Antibody Fv design against ATPase inhibitor subunit zeta

The target, ATPase inhibitor subunit zeta from Inquilinus: MTSLDSRERAIEAAFQHDQETAFRIRTRRDRLLGFWAAELIGFAGAVADAYAADLVAEGVEQRQGSAIARKVRHDLAAHGVSLSAHRLGRKIDALERLARQQVMDESGALAKE

The starting Fv: VH: QVQLQQSRAELARPGASVKMSCKASGYTSSFYLIQWVKQRPGQALEWIGYILISAGISKNNQKFKDKATLTADKSSSTAYMQLSSLTSDDSAVYYCARPELLEIYWGQGTTLTVSS VL: DIVLTQSPAILSVTPGDSVSLSCRASQSVRNYFHWYQQRSHESPRLLITYATRLASGIPSRFSGNGSGTDFTLNINSVETEDFGMYFCQQADSTPETFGGGTKLEIK

Here is the predicted structure of the unmutated complex.
């Protein structure tokens, strides 16, 4: 094992860590969005939990964030909640910032240990 | 009109497993959630967990994590619950329920008797 | 888990009496709270949803009030078919939980 090989492995490990963090942030964002949408619809408890879980699962299968936005907007409309694509987009952006903060706080807590 | 039809009563021996079903019909939403509830004679109802039939996503009450396995068949709109390692404490009526926004629909119940 | 405490455990009344059944939650469940009637060997019958909303097909002599932690089911002028068990459910958080019940019996 040369020193160049060791450096290459370190770069690959850092890249994988960054991808794992991005995945955690997107997953957290979609879960937060699911609970928020569930609240607007009037879901709580097990029903809200199931809705959020369904939304997270949809986001994992779909590579595009717009698919999640379309699903949420459709589900809201089906339950009598009208929200513009623009307002939903701003909410998703806000929830992504919150998700990032939560994921980073969790990573920082583990690092201090 | 939402209707939940549960499988017939079961008689089982301790240590065995049973699998009961809840077939749903008359639904109007793609978000298709079935909850399971246990009631022993003279006791309060206990929430076991849920299965989202459309996606196969389930979650158990921690109390039932190793007791109940929730599955579904999307094509037949049927939820299943398998109870394992049966004991006399598992003798109960088991209900499925479907919460809608303004109503909650209940199946007729499946009675399980565990006897030696 | 959220504990629902019902009182009284048994309520003995004569048909025509008006009664109130109490359910208290160990923490707020907002209005995600339901009341049921259950006769022997039958499925639960939904009476009240969201603390105050009368379920489909339920007579107007039934009503519910409360929010947060304290909930009441009222039955005005009890009829003979009203005797049986009554219990509450919170659906605000998982695991969902149920009260131990109040038995409404004829005096």

The site centred on a target loop, G42 to G45, and the helix after it, where A46, V47, A50, Y51 and A53 offered a largely nonpolar surface beside the acidic D49 and D54. The heavy chain covered the helix, and both chains met the loop. Antibody residues are labelled heavy or light and numbered sequentially along each chain. All structures, and all judgements of stronger, weaker or unchanged binding, were computed rather than measured.

Heavy Y50M with light E96Y was predicted to diminish binding sharply against the start. Heavy Y50 had rested on target A46 and A50 and hydrogen-bonded to D49, while light E96 had grazed target A46. Methionine lacks the ring and hydroxyl, and the new tyrosine may have crowded the helix, but the candidate could not be placed reliably enough to tell.

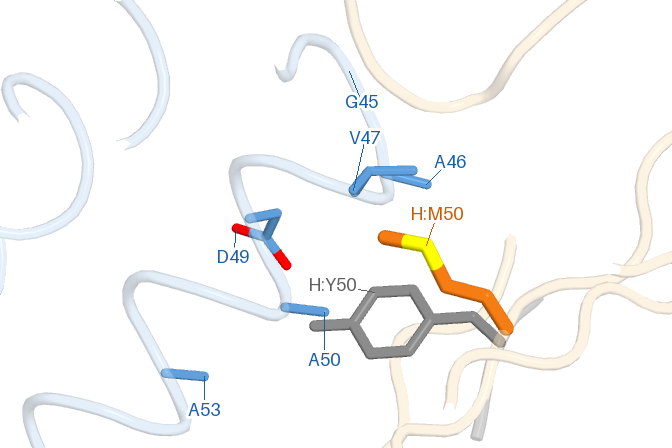
Heavy Y50M laid onto the earlier pose near target A46, D49 and A50, with the old side chain gray, the new one orange and target residues blue. Dashes in these pictures mark polar contacts in a single prediction; some don't hold up in repeat predictions, and the text doesn't count them.

Predicted affinity was also far lower for heavy F31A/L52I. Heavy F31 had covered target V47, A50 and Y51, and heavy L52 had lain against target D54. No dependable pose emerged, though removing a large ring from a nonpolar patch was a plausible cost.

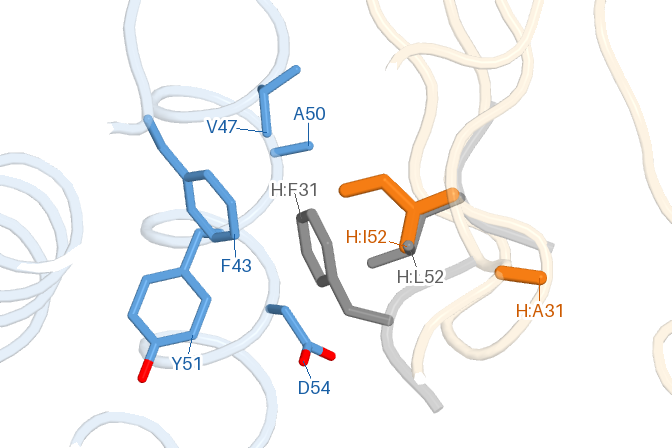
Heavy F31A/L52I laid onto the earlier pose, with target V47, A50, Y51 and D54.

Light Y32F/T94S improved the modelled interface and became the best design so far. Without its hydroxyl, the light 32 ring moved from target G42 and A44 to F43 and A44, while the smaller light S94 eased away from target G45 and A46. Hydrogen bonds appeared from heavy S54 to target D54 and from light Y50 to the target G42 backbone, so the benefit may have been partly indirect.

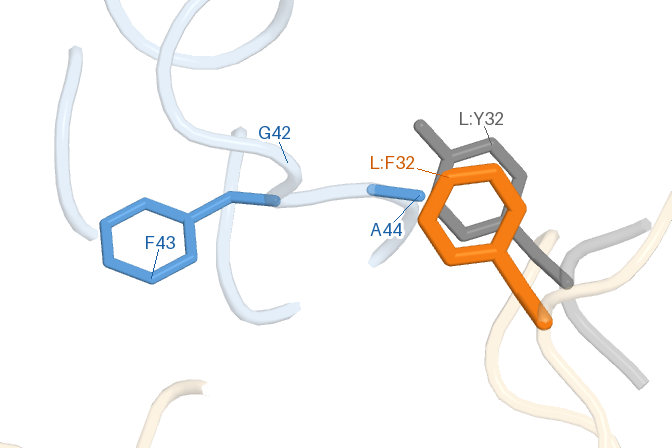
Light Y32F beside target G42, F43 and A44.

On that background, heavy L33A with light F32T/A91I/E96A was predicted to be severely damaging. Heavy L33 had sat on target V47 and A50, and light F32 on the target loop; light A91 and E96 had made only glancing contact. The model gave no trustworthy pose, but shrinking nonpolar side chains on both chains may have removed too much support.

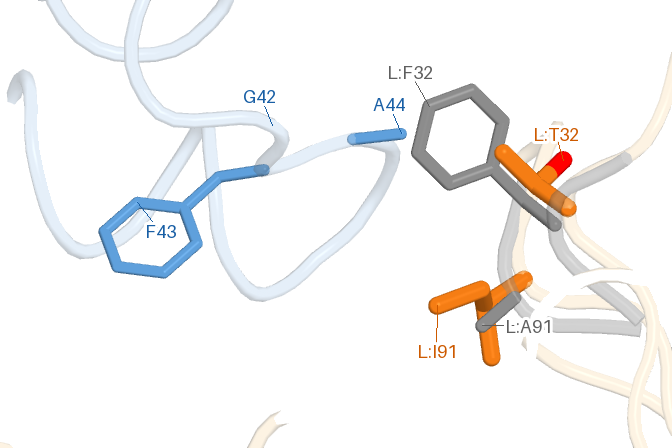
Light F32T/A91I laid onto the earlier pose near target G42, F43 and A44.

Light F32S/S94F lowered predicted affinity. Serine at light 32 only brushed target A44, where the ring had covered F43 and A44. Light F94 and heavy Y50 gained contact with target A46, and light A91 formed a backbone hydrogen bond with target G45, apparently without making up for the missing ring.

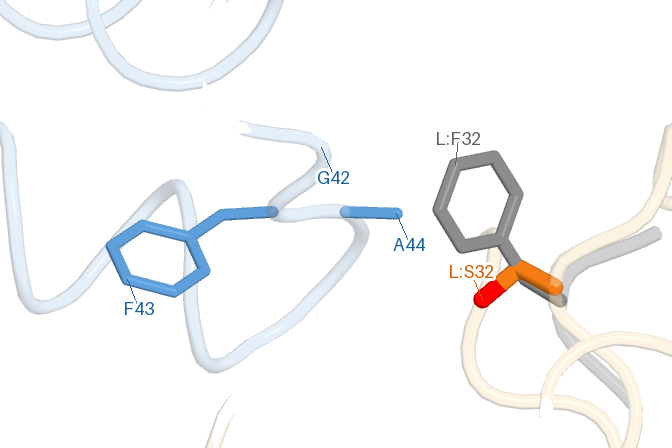
Light F32S beside target G42, F43 and A44.

With heavy S30T/L52A/P99A/L101R, the modelled interface deteriorated greatly. Heavy T30 gained hydrogen bonds to target K71 and D75, and heavy R101 to the target H79 backbone. However, heavy A52 lost target A50, heavy A99 lost target V47, and target D49 lost its hydrogen bond to heavy Y50 and salt bridge to heavy K59. Polar gains at the edge seemed a poor exchange for these central contacts.

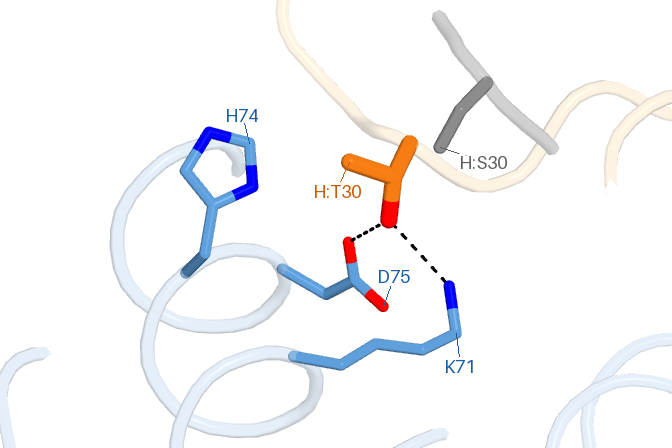
Heavy S30T with target K71, H74 and D75.

Heavy S30T/A55S was predicted to boost binding and was carried forward. Heavy 30 traded a faint contact with target K71 for one with H79, heavy S55 only skimmed target A57, and heavy I57 lost its contact with target A53. These changes did not explain the gain.

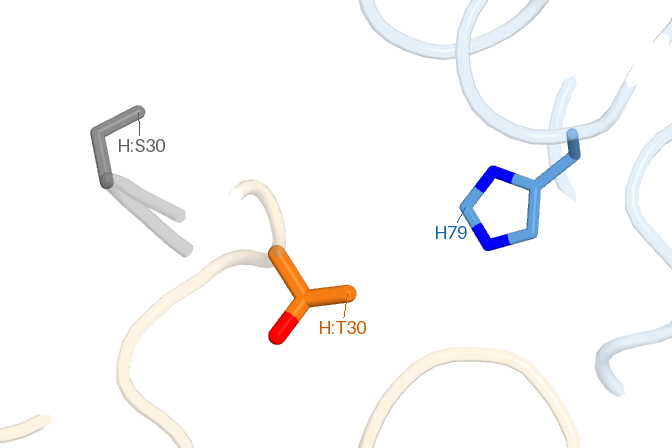
Heavy S30T near target H79, with the old binder laid onto the new pose.

Heavy L33A with light A91G gave much lower predicted affinity than the best design so far. The leucine had spanned target V47 and A50, whereas alanine scarcely reached A50, probably leaving a gap over the helix. Light G91 made a backbone hydrogen bond with target G45, but heavy L101 shifted from target H79 to G42 and light S94 lost its hold on target A46.

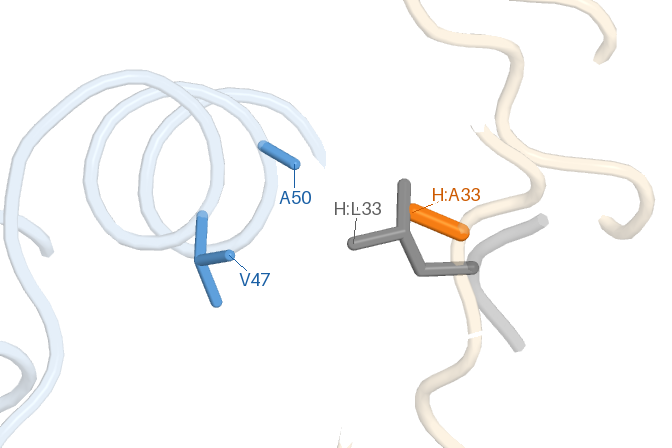
Heavy L33A facing target V47 and A50.

Heavy L52M with light E96S was predicted to be highly damaging. Methionine kept the leucine's contacts with target A50, A53 and D54, and serine gave up only marginal ones with target A46 and V47. The contacts did not account for so large a drop.

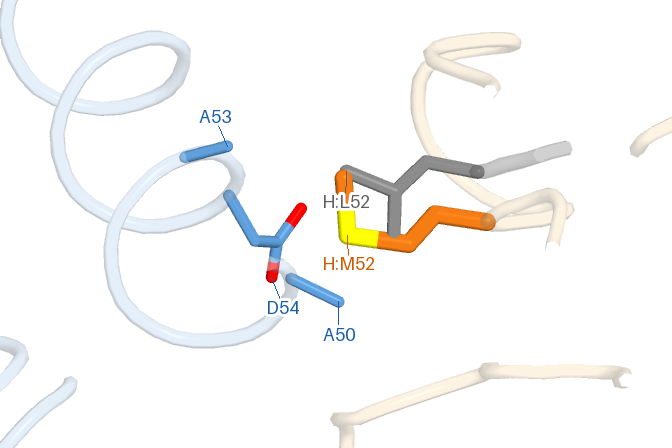
Heavy L52M against target A50, A53 and D54.

Heavy L33A/L101I was predicted to diminish binding. Alanine again withdrew from target V47 and nearly from A50, while heavy 101 left target H79 for I41, G42 and F43. The decline was smaller than when heavy L33A accompanied light A91G, perhaps because isoleucine compensated on the loop or because light A91 was retained.

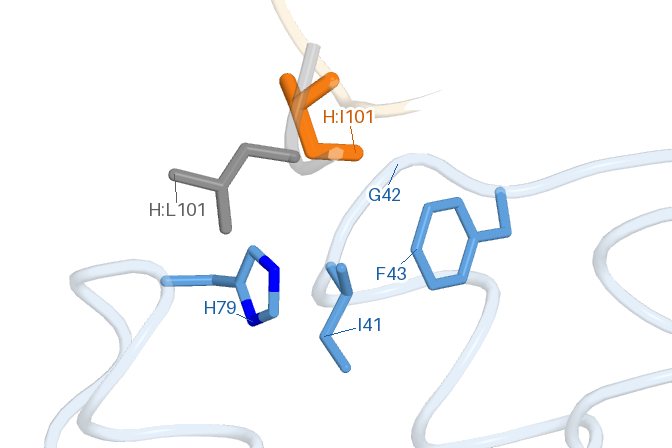
Heavy L101I with target I41, G42, F43 and H79, the old binder laid onto the new pose.

Predicted affinity fell steeply for heavy S29Q/F31L/P99M with light E96Y. Heavy F31 had by then reached across target F43, V47, A50, Y51 and D54, and heavy P99 had met target V47; the other two positions had touched only lightly. With no reliable pose, losing the ring or proline's rigidity remained possible causes, as did crowding by tyrosine.

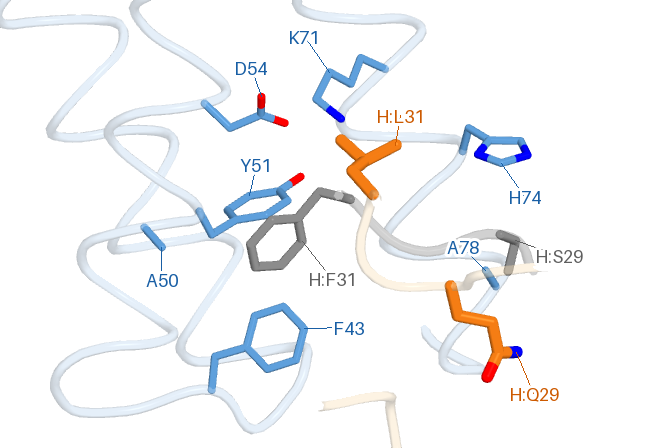
Heavy S29Q/F31L laid onto the earlier pose near target F43, Y51, H74 and A78.

Heavy Y32R/Y50W/L101I with light F33L was predicted to be advantageous and became the best design so far. Tryptophan gave up the hydrogen bond to target D49 but covered A46 as well as A50, small residues that leave room for a broad ring. Heavy 101 again moved from target H79 to I41, G42 and F43, and heavy E100 gained a hydrogen bond to target H79. Heavy 32 and light 33 had no stable target contact before or after. Fuller nonpolar coverage may have helped, though no single replacement could be credited.

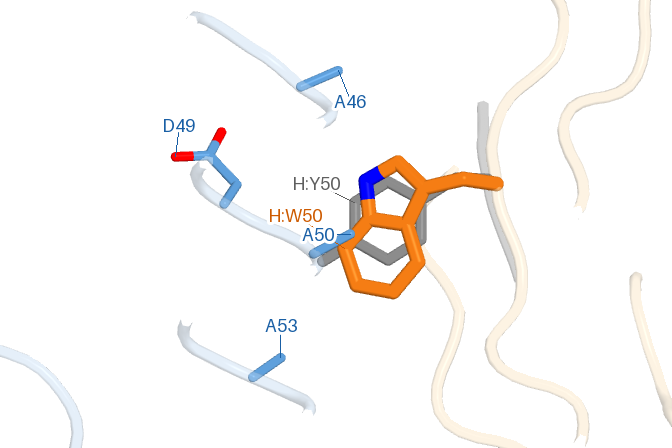
Heavy Y50W with target A46, D49, A50 and A53.

The modelled interface deteriorated badly with heavy T30Y/F31M/L52I and light A91F. Heavy Y30 exchanged a hydrogen bond to target K71 for contact with F43, Y51 and H79, while heavy M31 lost target F43 and V47. Heavy I52 shifted from target A53 to A50, light F91 pressed on target A44, and the heavy E100 bond to target H79 disappeared. Added bulk nearby apparently could not replace what was lost.

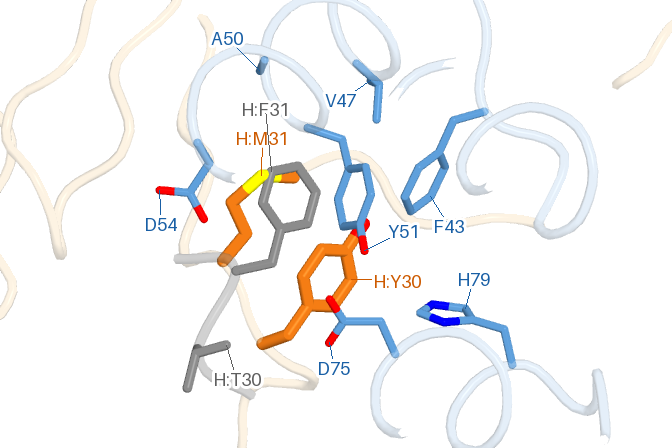
Heavy T30Y/F31M with target F43, V47, Y51 and H79.

Light Y50H/D92E was predicted to be tolerated, with about the same binding, and was not kept. Histidine preserved the hydrogen bond to the target G42 backbone. Light 92 bonded to target G45 through its own backbone, which probably explained why a longer acidic side chain mattered little.

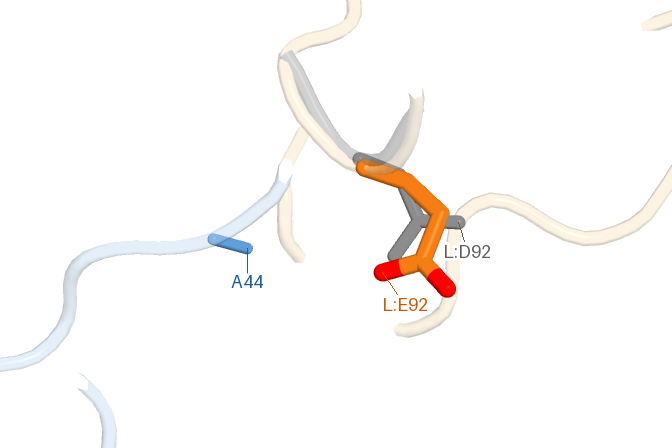
Light D92E near target A44.

Heavy F31L with light R30Y/F32I/A91Y was predicted to diminish binding greatly. Leucine retained target F43 and Y51 but lost V47, A50 and D54. Light Y91 settled on target A44 as light I32 and Y30 retreated from it. The pose shifted and the hydrogen bonds to target K71 and H79 broke, suggesting that the replaced side chains had helped seat the whole Fv.

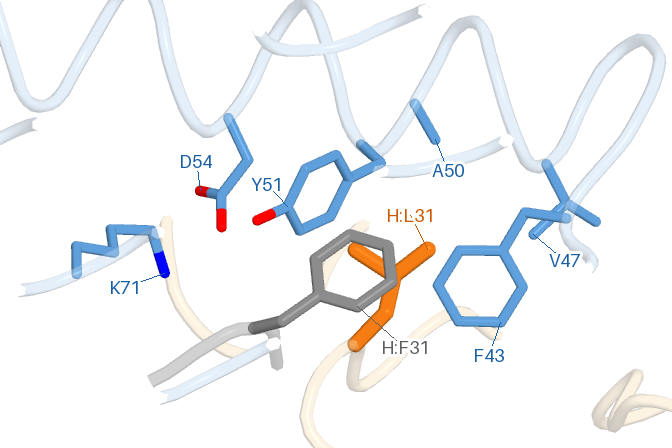
Heavy F31L with target F43, V47, A50, Y51 and D54.

Heavy S55H with light Y50F left predicted affinity essentially unchanged and was not adopted. Histidine hydrogen-bonded to target D54 and E61 and lay against A57 and E58, while phenylalanine, lacking a hydroxyl, lost the bond to the target G42 backbone. Gain and loss may have cancelled, or both may have been minor.

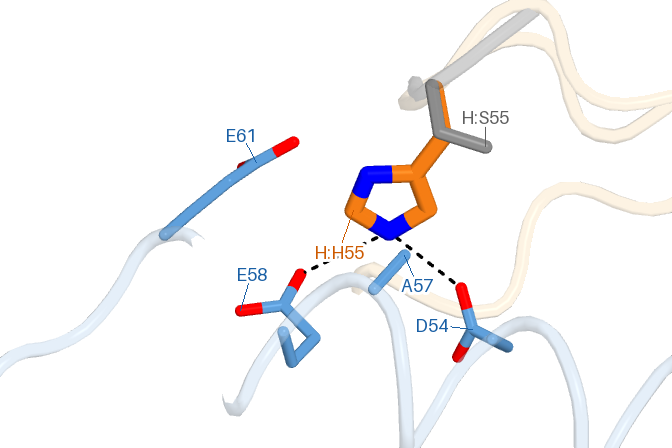
Heavy S55H with target D54, A57, E58 and E61.

The best design overall carried heavy S30T/Y32R/Y50W/A55S/L101I and light Y32F/F33L/T94S. Its interface was modelled with confidence, and its predicted binding was far better than that of the start.

Its sequence: VH: QVQLQQSRAELARPGASVKMSCKASGYTSTFRLIQWVKQRPGQALEWIGWILISSGISKNNQKFKDKATLTADKSSSTAYMQLSSLTSDDSAVYYCARPEILEIYWGQGTTLTVSS VL: DIVLTQSPAILSVTPGDSVSLSCRASQSVRNFLHWYQQRSHESPRLLITYATRLASGIPSRFSGNGSGTDFTLNINSVETEDFGMYFCQQADSSPETFGGGTKLEIK

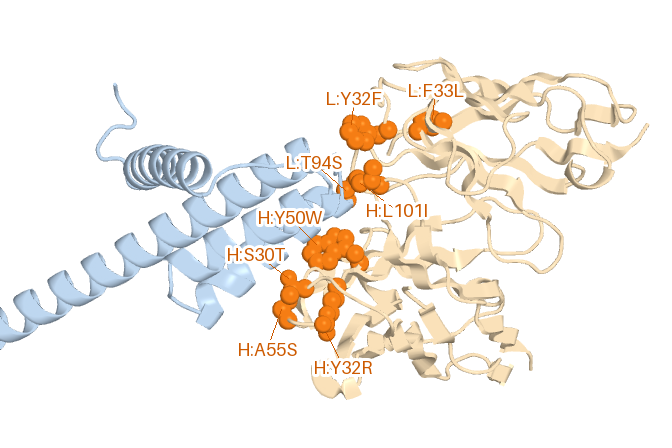
The whole final complex, with the target pale blue, the binder pale orange and side chains that differ from the start as orange spheres.

The predictions favored close nonpolar coverage of the target helix: phenylalanine at heavy 31, leucine at heavy 33 and 52, proline at heavy 99 against target V47, and an aromatic ring at heavy 50 joining heavy W47 over target A46. On the target loop they favored isoleucine at heavy 101 and phenylalanine at light 32, with a small serine at light 94 nearby. Hydrogen bonds bordered this core, from heavy T30 and E100 to target K71 and H79, and from light Y50 and D92 to the target loop backbone. Heavy 55 and light 50 and 92 showed room for variation.

The predictions argued against losing the rings at heavy 31 or light 32, shortening heavy L33, or trading central contacts for peripheral hydrogen bonds. Every candidate that altered heavy L52 or P99, or light A91 or E96, also fared far worse, although the latter two hardly touched the target. Because replacements always came in groups, these preferences are inferences from recurring patterns.